The binder covered a surface on a HicB-like antitoxin domain from Candidatus Diapherotrites, where a tyrosine-rich set of strands lay beside a helix bearing both nonpolar and charged side chains.

Target sequence: MVGVYEVVIEKETETGQYYATVPLLPGCYSYADTLEGLVENMKEAISLHLEVLKEKNEFISNNEVFGLVKVSV

Starting minibinder, 88 residues: SMPMRIMRTVRRKLHPLKKGIDVKNVSSGMIDLLNLLKKKVSYSKEARDLIDKAVKDLEIIVRTGKLDVIDDIERLVNELNKVVKRLQ

The predicted pose of the binder on its target:
């Protein structure tokens, strides 16, 4: 399984580290000190996540990531 | 190598676990990766035993959401990384 996956990036204010999750791949997570490093770590994490799904004969969600919005409360 | 790729990803997942982020999904993903690793290093009893122990602890997190075992998991994953590195 190959493809393009949306990655949501957060920056931890205390450490300055970047975290990323993949909405369509629950539990697929990584972190890095730089955005460039984060992208590389996420490529590795996504690739292995997809390999695990293939090994387990499991499918990826049919949902689409439609967008990100900010909501005040 | 595939075993070292798996180990890097497993070790990075310790980070969200220690922060309490999405712990059930992260732990389930770690179990899946460790089971994949076990196939790749099945010839090493030392690696298999460490994997089995780490998976047993991770299953507690998947079942309960509680992180009482996190220090033991970190110790086992660090030992496993050393073993896998020597096998390469």
């Amino acid at each position: 399984m190959v493809g393009v996956y949306e990655v949501v990036i957060e920056k931890e204010t205390e450490t300055g580290q970047y975290y990323a999750t993949v909405p369509l791949l629950p539990g697929c997570y990584s972190y890095a000190d730089t955005l460039e490093g984060l992208v590389e770590n996420m490529k590795e994490a996504i690739s292995l996540h997809l390999e695990v799904l293939k090994e387990k004969n499991e499918f990826i969600s049919n949902n689409e990531v439609f967008g990100l919005v900010k909501v005040s409360v | 190598s595939m075993p070292m790729r798996i180990m890097r990803t497993v070790r990075r997942k310790l980070h969200p676990l220690k922060k309490g982020i999405d712990v059930k999904n992260v732990s389930s993903g770690m179990i899946d990766l460790l089971n994949l690793l076990k196939k790749k290093v099945s010839y090493s009893k030392e690696a298999r035993d460490l994997i089995d122990k780490a998976v047993k602890d991770l299953e507690i997190i998947v079942r309960t959401g509680k992180l009482d075992v996190i220090d033991d998991i970190e110790r086992l994953v660090n030992e496993l990384n050393k073993v896998v590195k020597r096998l390469q």

The binder's first helix ran from E44 and L48 on the target helix to Y19, Y29 and Y31 on the strands. Its second helix reached the target's V52, E55 and K56. All structures and binding effects described here were predicted by computation, and none was measured. Each mutant was made from, and compared with, the best design so far, called the incumbent.

## Mutant 1: position 12

With R to T at position 12, the mutant came out behind in the prediction. In the binder's first helix, arginine had formed a salt bridge with target E44, hydrogen-bonded to N41 and rested against Y31. Threonine kept only Y31, probably because it lacked the reach and charge for the polar partners.

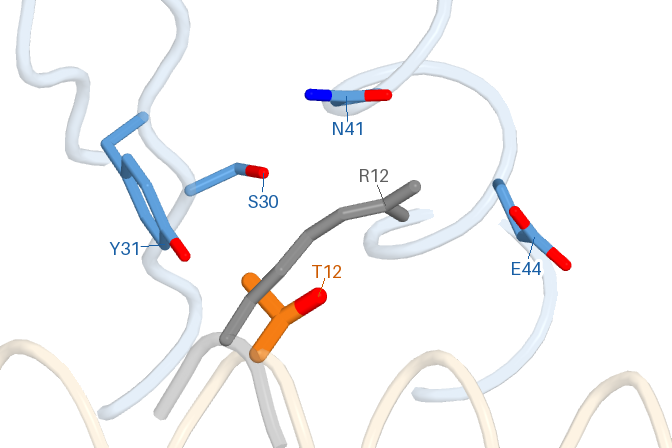
R to T at position 12 with target S30, Y31, N41 and E44, showing the old side chain in gray, the new in orange and the target in blue. Here and below, any dashes link polar atoms that lie close in one sampled model; only those that persist from model to model count as bonds in the text.

## Mutant 2: position 9

Changing T to L at position 9 put the mutant behind. This first-helix threonine sat against target A45 and L48. Leucine kept both and added E44, while binder H15 gained a hydrogen bond to target Q17. The added contacts did not explain the setback, though crowding might have.

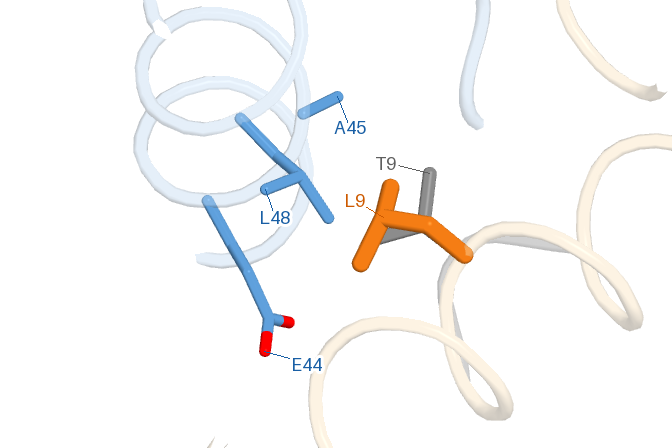
T to L at position 9, with target E44, A45 and L48.

## Mutant 3: position 5

The edit R to A at position 5 came out ahead in the prediction and was carried forward. Early in the first helix, arginine had touched target E44 and L48 and hydrogen-bonded to S47; alanine touched only E44. Binder H15 also gained a hydrogen bond to target E12 but stopped stacking against Y19. A small, helix-favoring residue may have let the helix settle better.

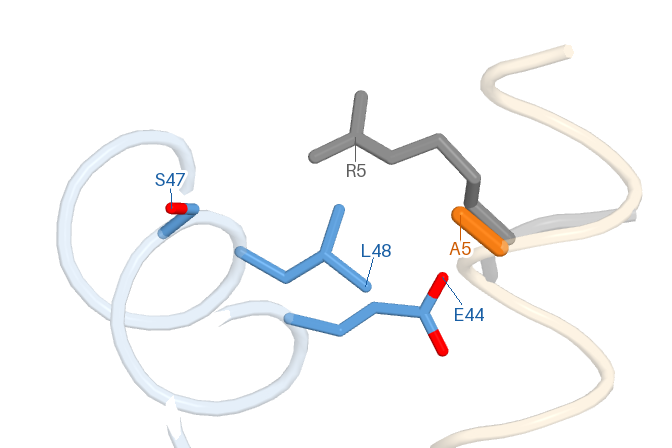
R to A at position 5, with target E44, S47 and L48.

## Mutant 4: position 40

K to R at position 40 left the prediction about level, and the incumbent stayed. Neither side chain held a lasting contact with the target from this second-helix site. The hydrogen bond from binder H15 to target E12 disappeared at no evident cost.

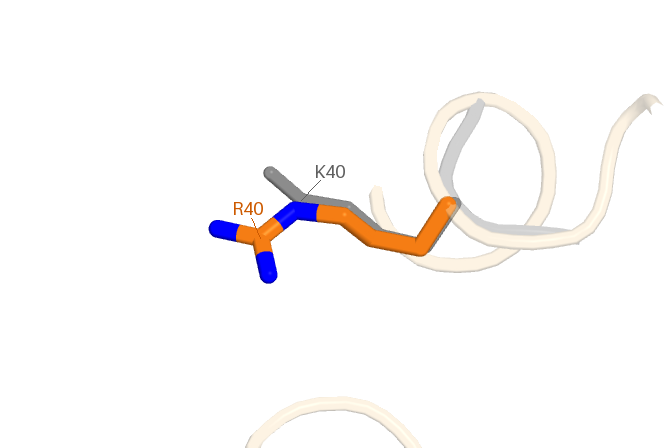
K to R at position 40, with no target residue near enough to draw.

## Mutant 5: position 9

The mutant with T to R at position 9 fell far behind. Threonine had nestled against target A45 and L48, whereas with arginine the binder could not be placed reliably. A long, charged side chain plausibly did not fit this close, nonpolar spot.

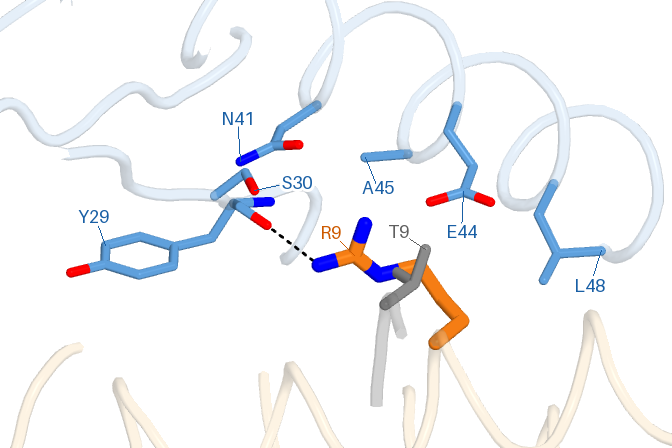
T to R at position 9, with target Y29, S30, N41, E44, A45 and L48.

## Mutant 6: position 36

After L to M at position 36, the mutant ran roughly even with the incumbent and was not kept. From the second helix, leucine had grazed target E51 and V52. Methionine lay more fully against both and reached E55, without a predicted benefit.

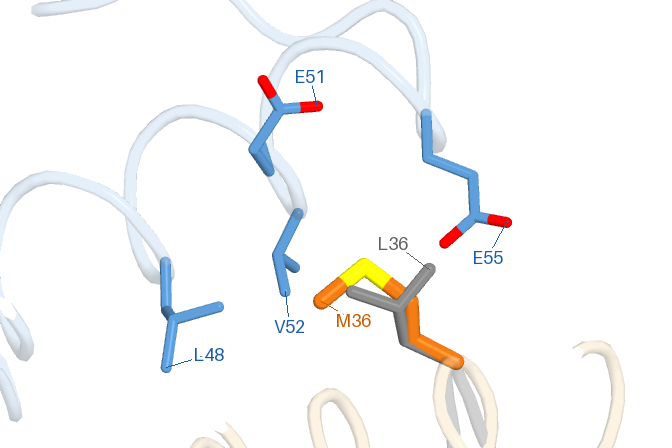
L to M at position 36, with target L48, E51, V52 and E55.

## Mutant 7: position 16

P to V at position 16 moved the design ahead in the prediction, making it the incumbent. Late in the first helix, proline had touched target Y29; valine also met Y19 and S30. Binder H15 gave up target E12, instead hydrogen-bonding to Q17 and Y19 and leaning on the Y19 ring. Valine probably covered the strands better, and restoring a backbone NH may have eased the helix.

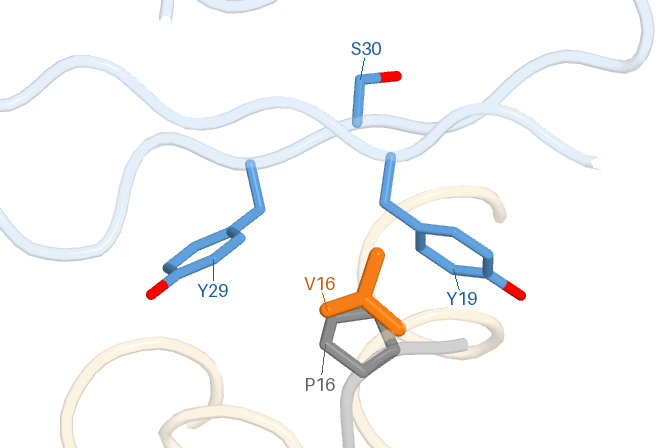
P to V at position 16, with target Y19, Y29 and S30.

## Mutant 8: position 26

The prediction placed V to T at position 26 behind the incumbent. This second-helix valine had rested on target Y29, which threonine only brushed. Binder T9 also lost target A45, and binder H15 lost its hydrogen bonds to Q17 and Y19. Since the side chains were similar in shape, the hydroxyl was the likely liability beside the ring.

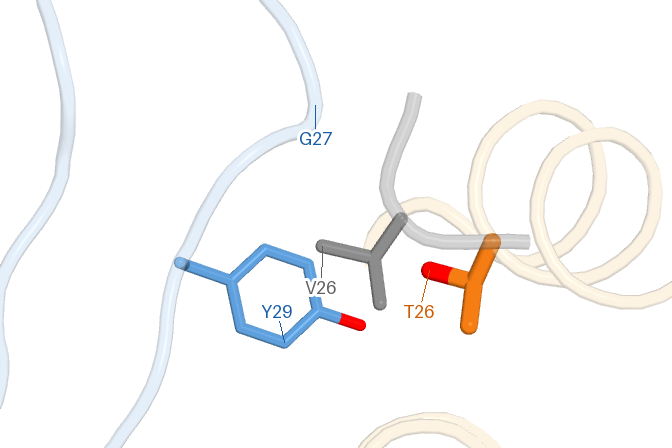
V to T at position 26, with target G27 and Y29.

## Mutant 9: position 15

With H to L at position 15, the mutant trailed by a wide margin. This first-helix histidine had hydrogen-bonded to target Q17 and Y19 and lain against Y19 and Y31. Leucine retained only Y31. Binder V16 and K19 lost their hold on target Y19, and binder R12 left Y31, although binder I21 picked up Y19 and K19 picked up Y31. Leucine's branched shape may have fitted poorly among the tyrosines.

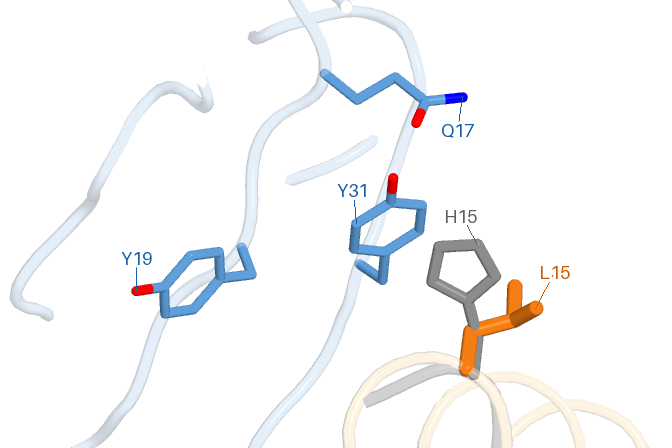
H to L at position 15, with target Q17, Y19 and Y31.

## Mutant 10: positions 13 and 35

Together, K to M at position 13 and N to E at position 35 came out ahead, and both entered the incumbent. In the first helix, methionine replaced lysine's hydrogen bond to the target G27 backbone with nonpolar contact against Y29. Position 35, in the second helix, made no persistent target contact in either form. Nearby, binder V16 and I21 left target Y29, N25 met it, and I21 reached Y19. Methionine against an aromatic ring offered a plausible explanation, but neither edit was tested alone.

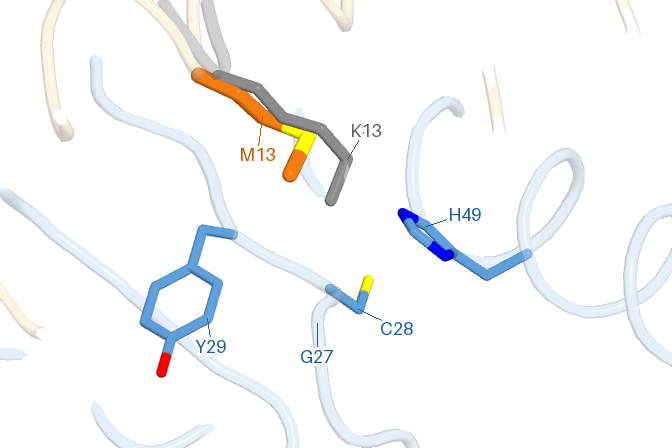
K to M at position 13, with target G27, C28, Y29 and H49.

## Mutant 11: position 29

G to E at position 29 made little difference to the prediction and was set aside. Glycine, in the second helix, had scarcely reached target G27 and H49. Glutamate contacted both and hydrogen-bonded to H49. Binder A5 meanwhile lost target L48 and contacts on the strands shifted, so gains and losses may have cancelled.

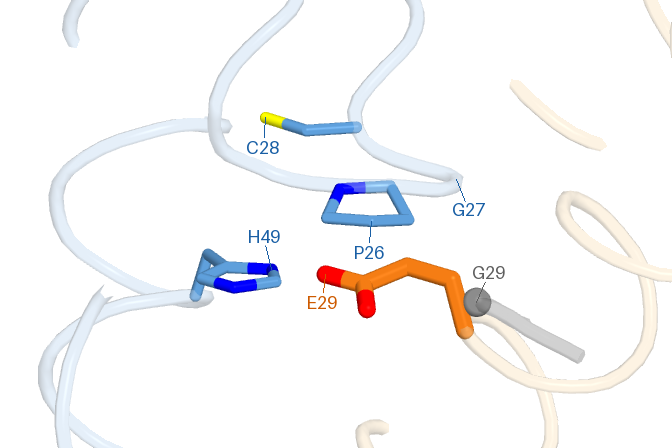
G to E at position 29, with target P26, G27, C28 and H49.

## Mutant 12: positions 9 and 29

Combining T to Y at position 9 with G to M at position 29 left the mutant far behind. Tyrosine still touched target A45 and L48, and methionine settled against H49 and V52. However, binder A5 and I6 lost target L48, and binder R12 switched its hydrogen bond from N41 to S30. Added bulk may have displaced the first helix, though the two edits could not be separated.

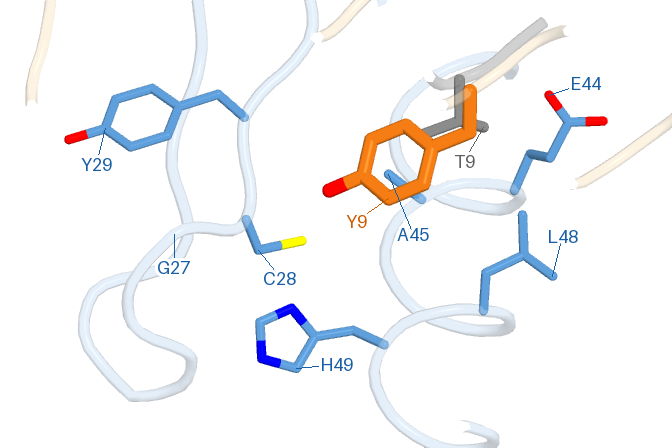
T to Y at position 9, with target G27, C28, Y29, E44, A45, L48 and H49.

## Mutant 13: position 15

The edit H to M at position 15 came out about even, so histidine stayed. Like leucine, methionine kept only target Y31 and made no hydrogen bonds to Q17 or Y19. Losing those bonds therefore seemed insufficient to explain leucine's large drop. Methionine's flexibility may have helped, although the incumbent had also changed between the two mutants.

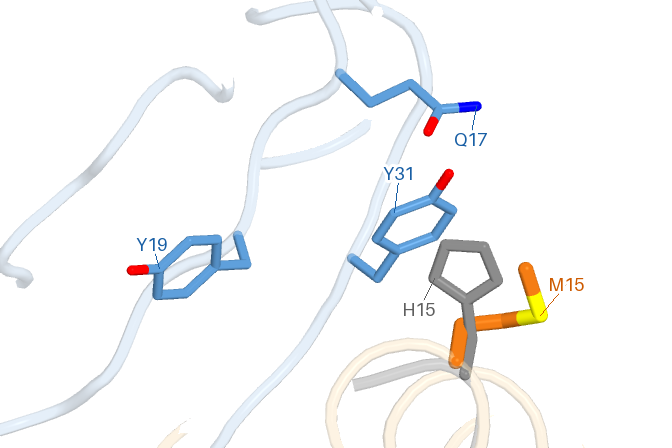
H to M at position 15, with target Q17, Y19 and Y31.

## Mutant 14: position 13

M to I at position 13 came out behind in the prediction. Both side chains touched target Y29, but with isoleucine, binder A5 lost target L48, V16 lost S30 and N25 lost Y29. Nonpolar character alone seemed inadequate; an unbranched chain perhaps let the neighbors seat better.

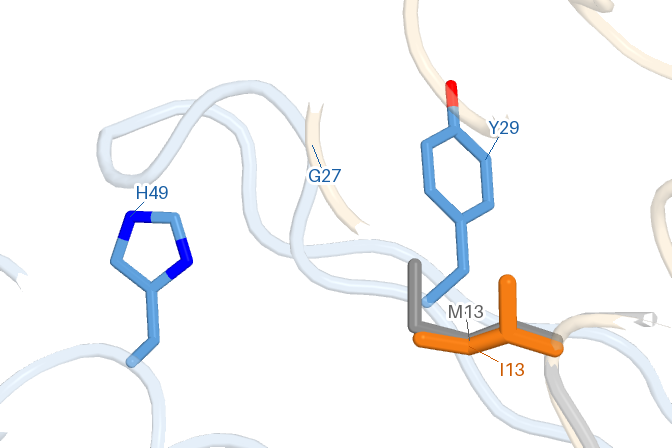
M to I at position 13, with target G27, Y29 and H49.

## Mutant 15: position 9

The incumbent stayed ahead of T to I at position 9. Isoleucine added target E44 to threonine's contacts with A45 and L48, while binder M13 shifted from target Y29 to H49 and binder A5 lost L48. Every mutant with a larger residue here had fallen behind, suggesting limited room.

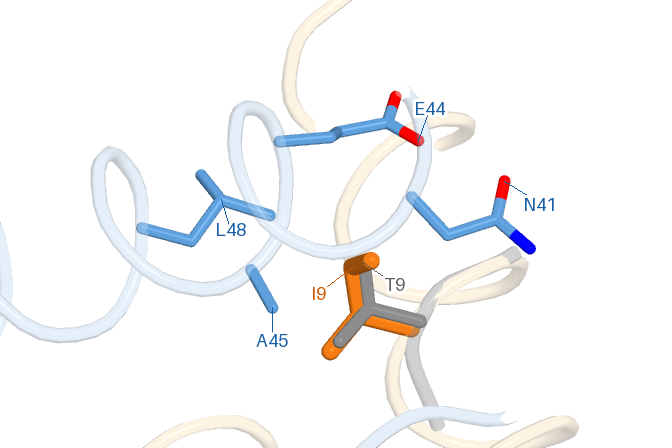
T to I at position 9, with target N41, E44, A45 and L48.

## Mutant 16: position 25

For N to Q at position 25, the prediction was essentially unchanged, and the edit was dropped. Both amides lay against target Y29 from the second helix, and the extra methylene found no new partner.

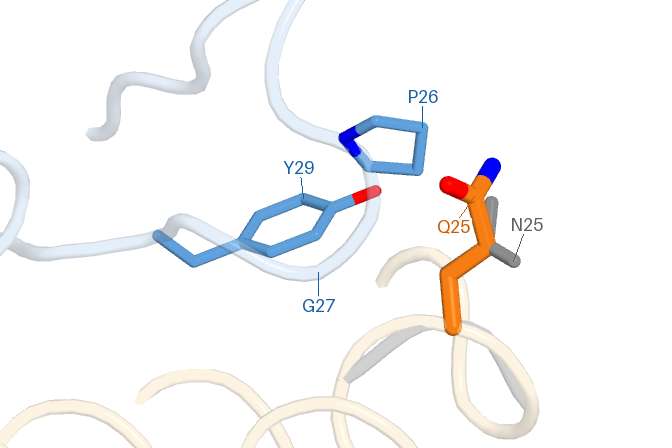
N to Q at position 25, with target P26, G27 and Y29.

## Mutant 17: position 2

M to Y at position 2 came out level and was not adopted. At the start of the first helix, methionine had touched target E51. Tyrosine touched L48 instead, while binder A5 lost that residue, an apparently even exchange.

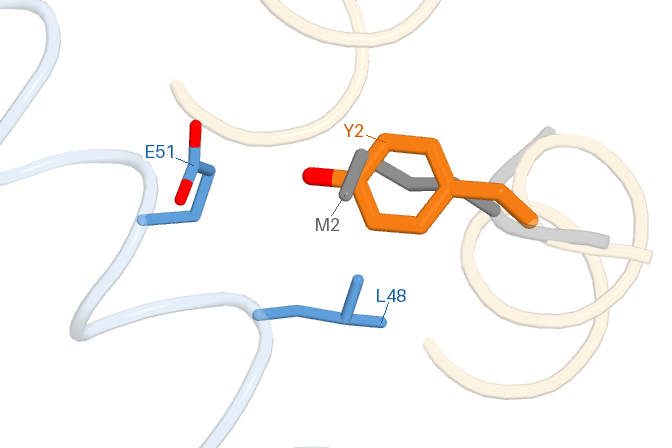
M to Y at position 2, with target L48 and E51.

## The resulting design and the target's preferences

Mutant 10 was the best overall, carrying R to A at position 5, K to M at position 13, P to V at position 16 and N to E at position 35. It came out far ahead of the start in the prediction, with a confidently modelled interface.

Final sequence: SMPMAIMRTVRRMLHVLKKGIDVKNVSSGMIDLLELLKKKVSYSKEARDLIDKAVKDLEIIVRTGKLDVIDDIERLVNELNKVVKRLQ

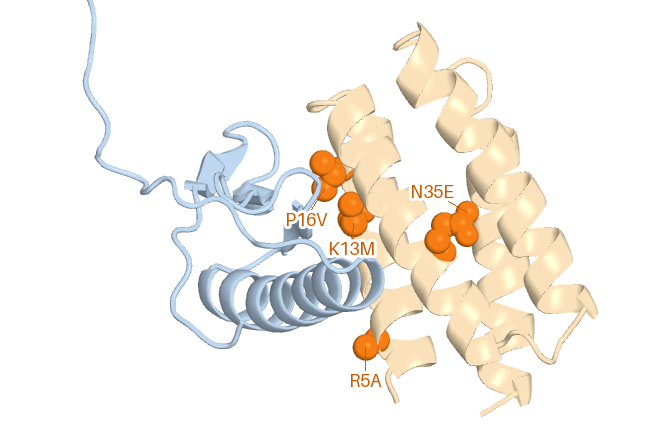
The final complex, with the target in pale blue, the binder in pale orange and side chains differing from the start as orange spheres.

Against the target helix, the predictions favored small binder residues: alanine at position 5 and threonine at position 9, with I6 and L33 also covering target L48. They favored a long, positive side chain at binder position 12, reaching target N41 and E44. Salt bridges from binder R8, K19, D32 and K39 to target E44, E12, K56 and E55, respectively, completed the modelled interface but were not tested.

Over the target's tyrosines, the predictions favored valine at binder positions 16 and 26, methionine over isoleucine at 13, and histidine or methionine at 15. They disfavored bulk at position 9, shortening the arginine at 12, leucine at 15 and a hydroxyl at 26. Single edits at binder positions 2, 25, 29, 36 and 40 changed little, even when they added contacts.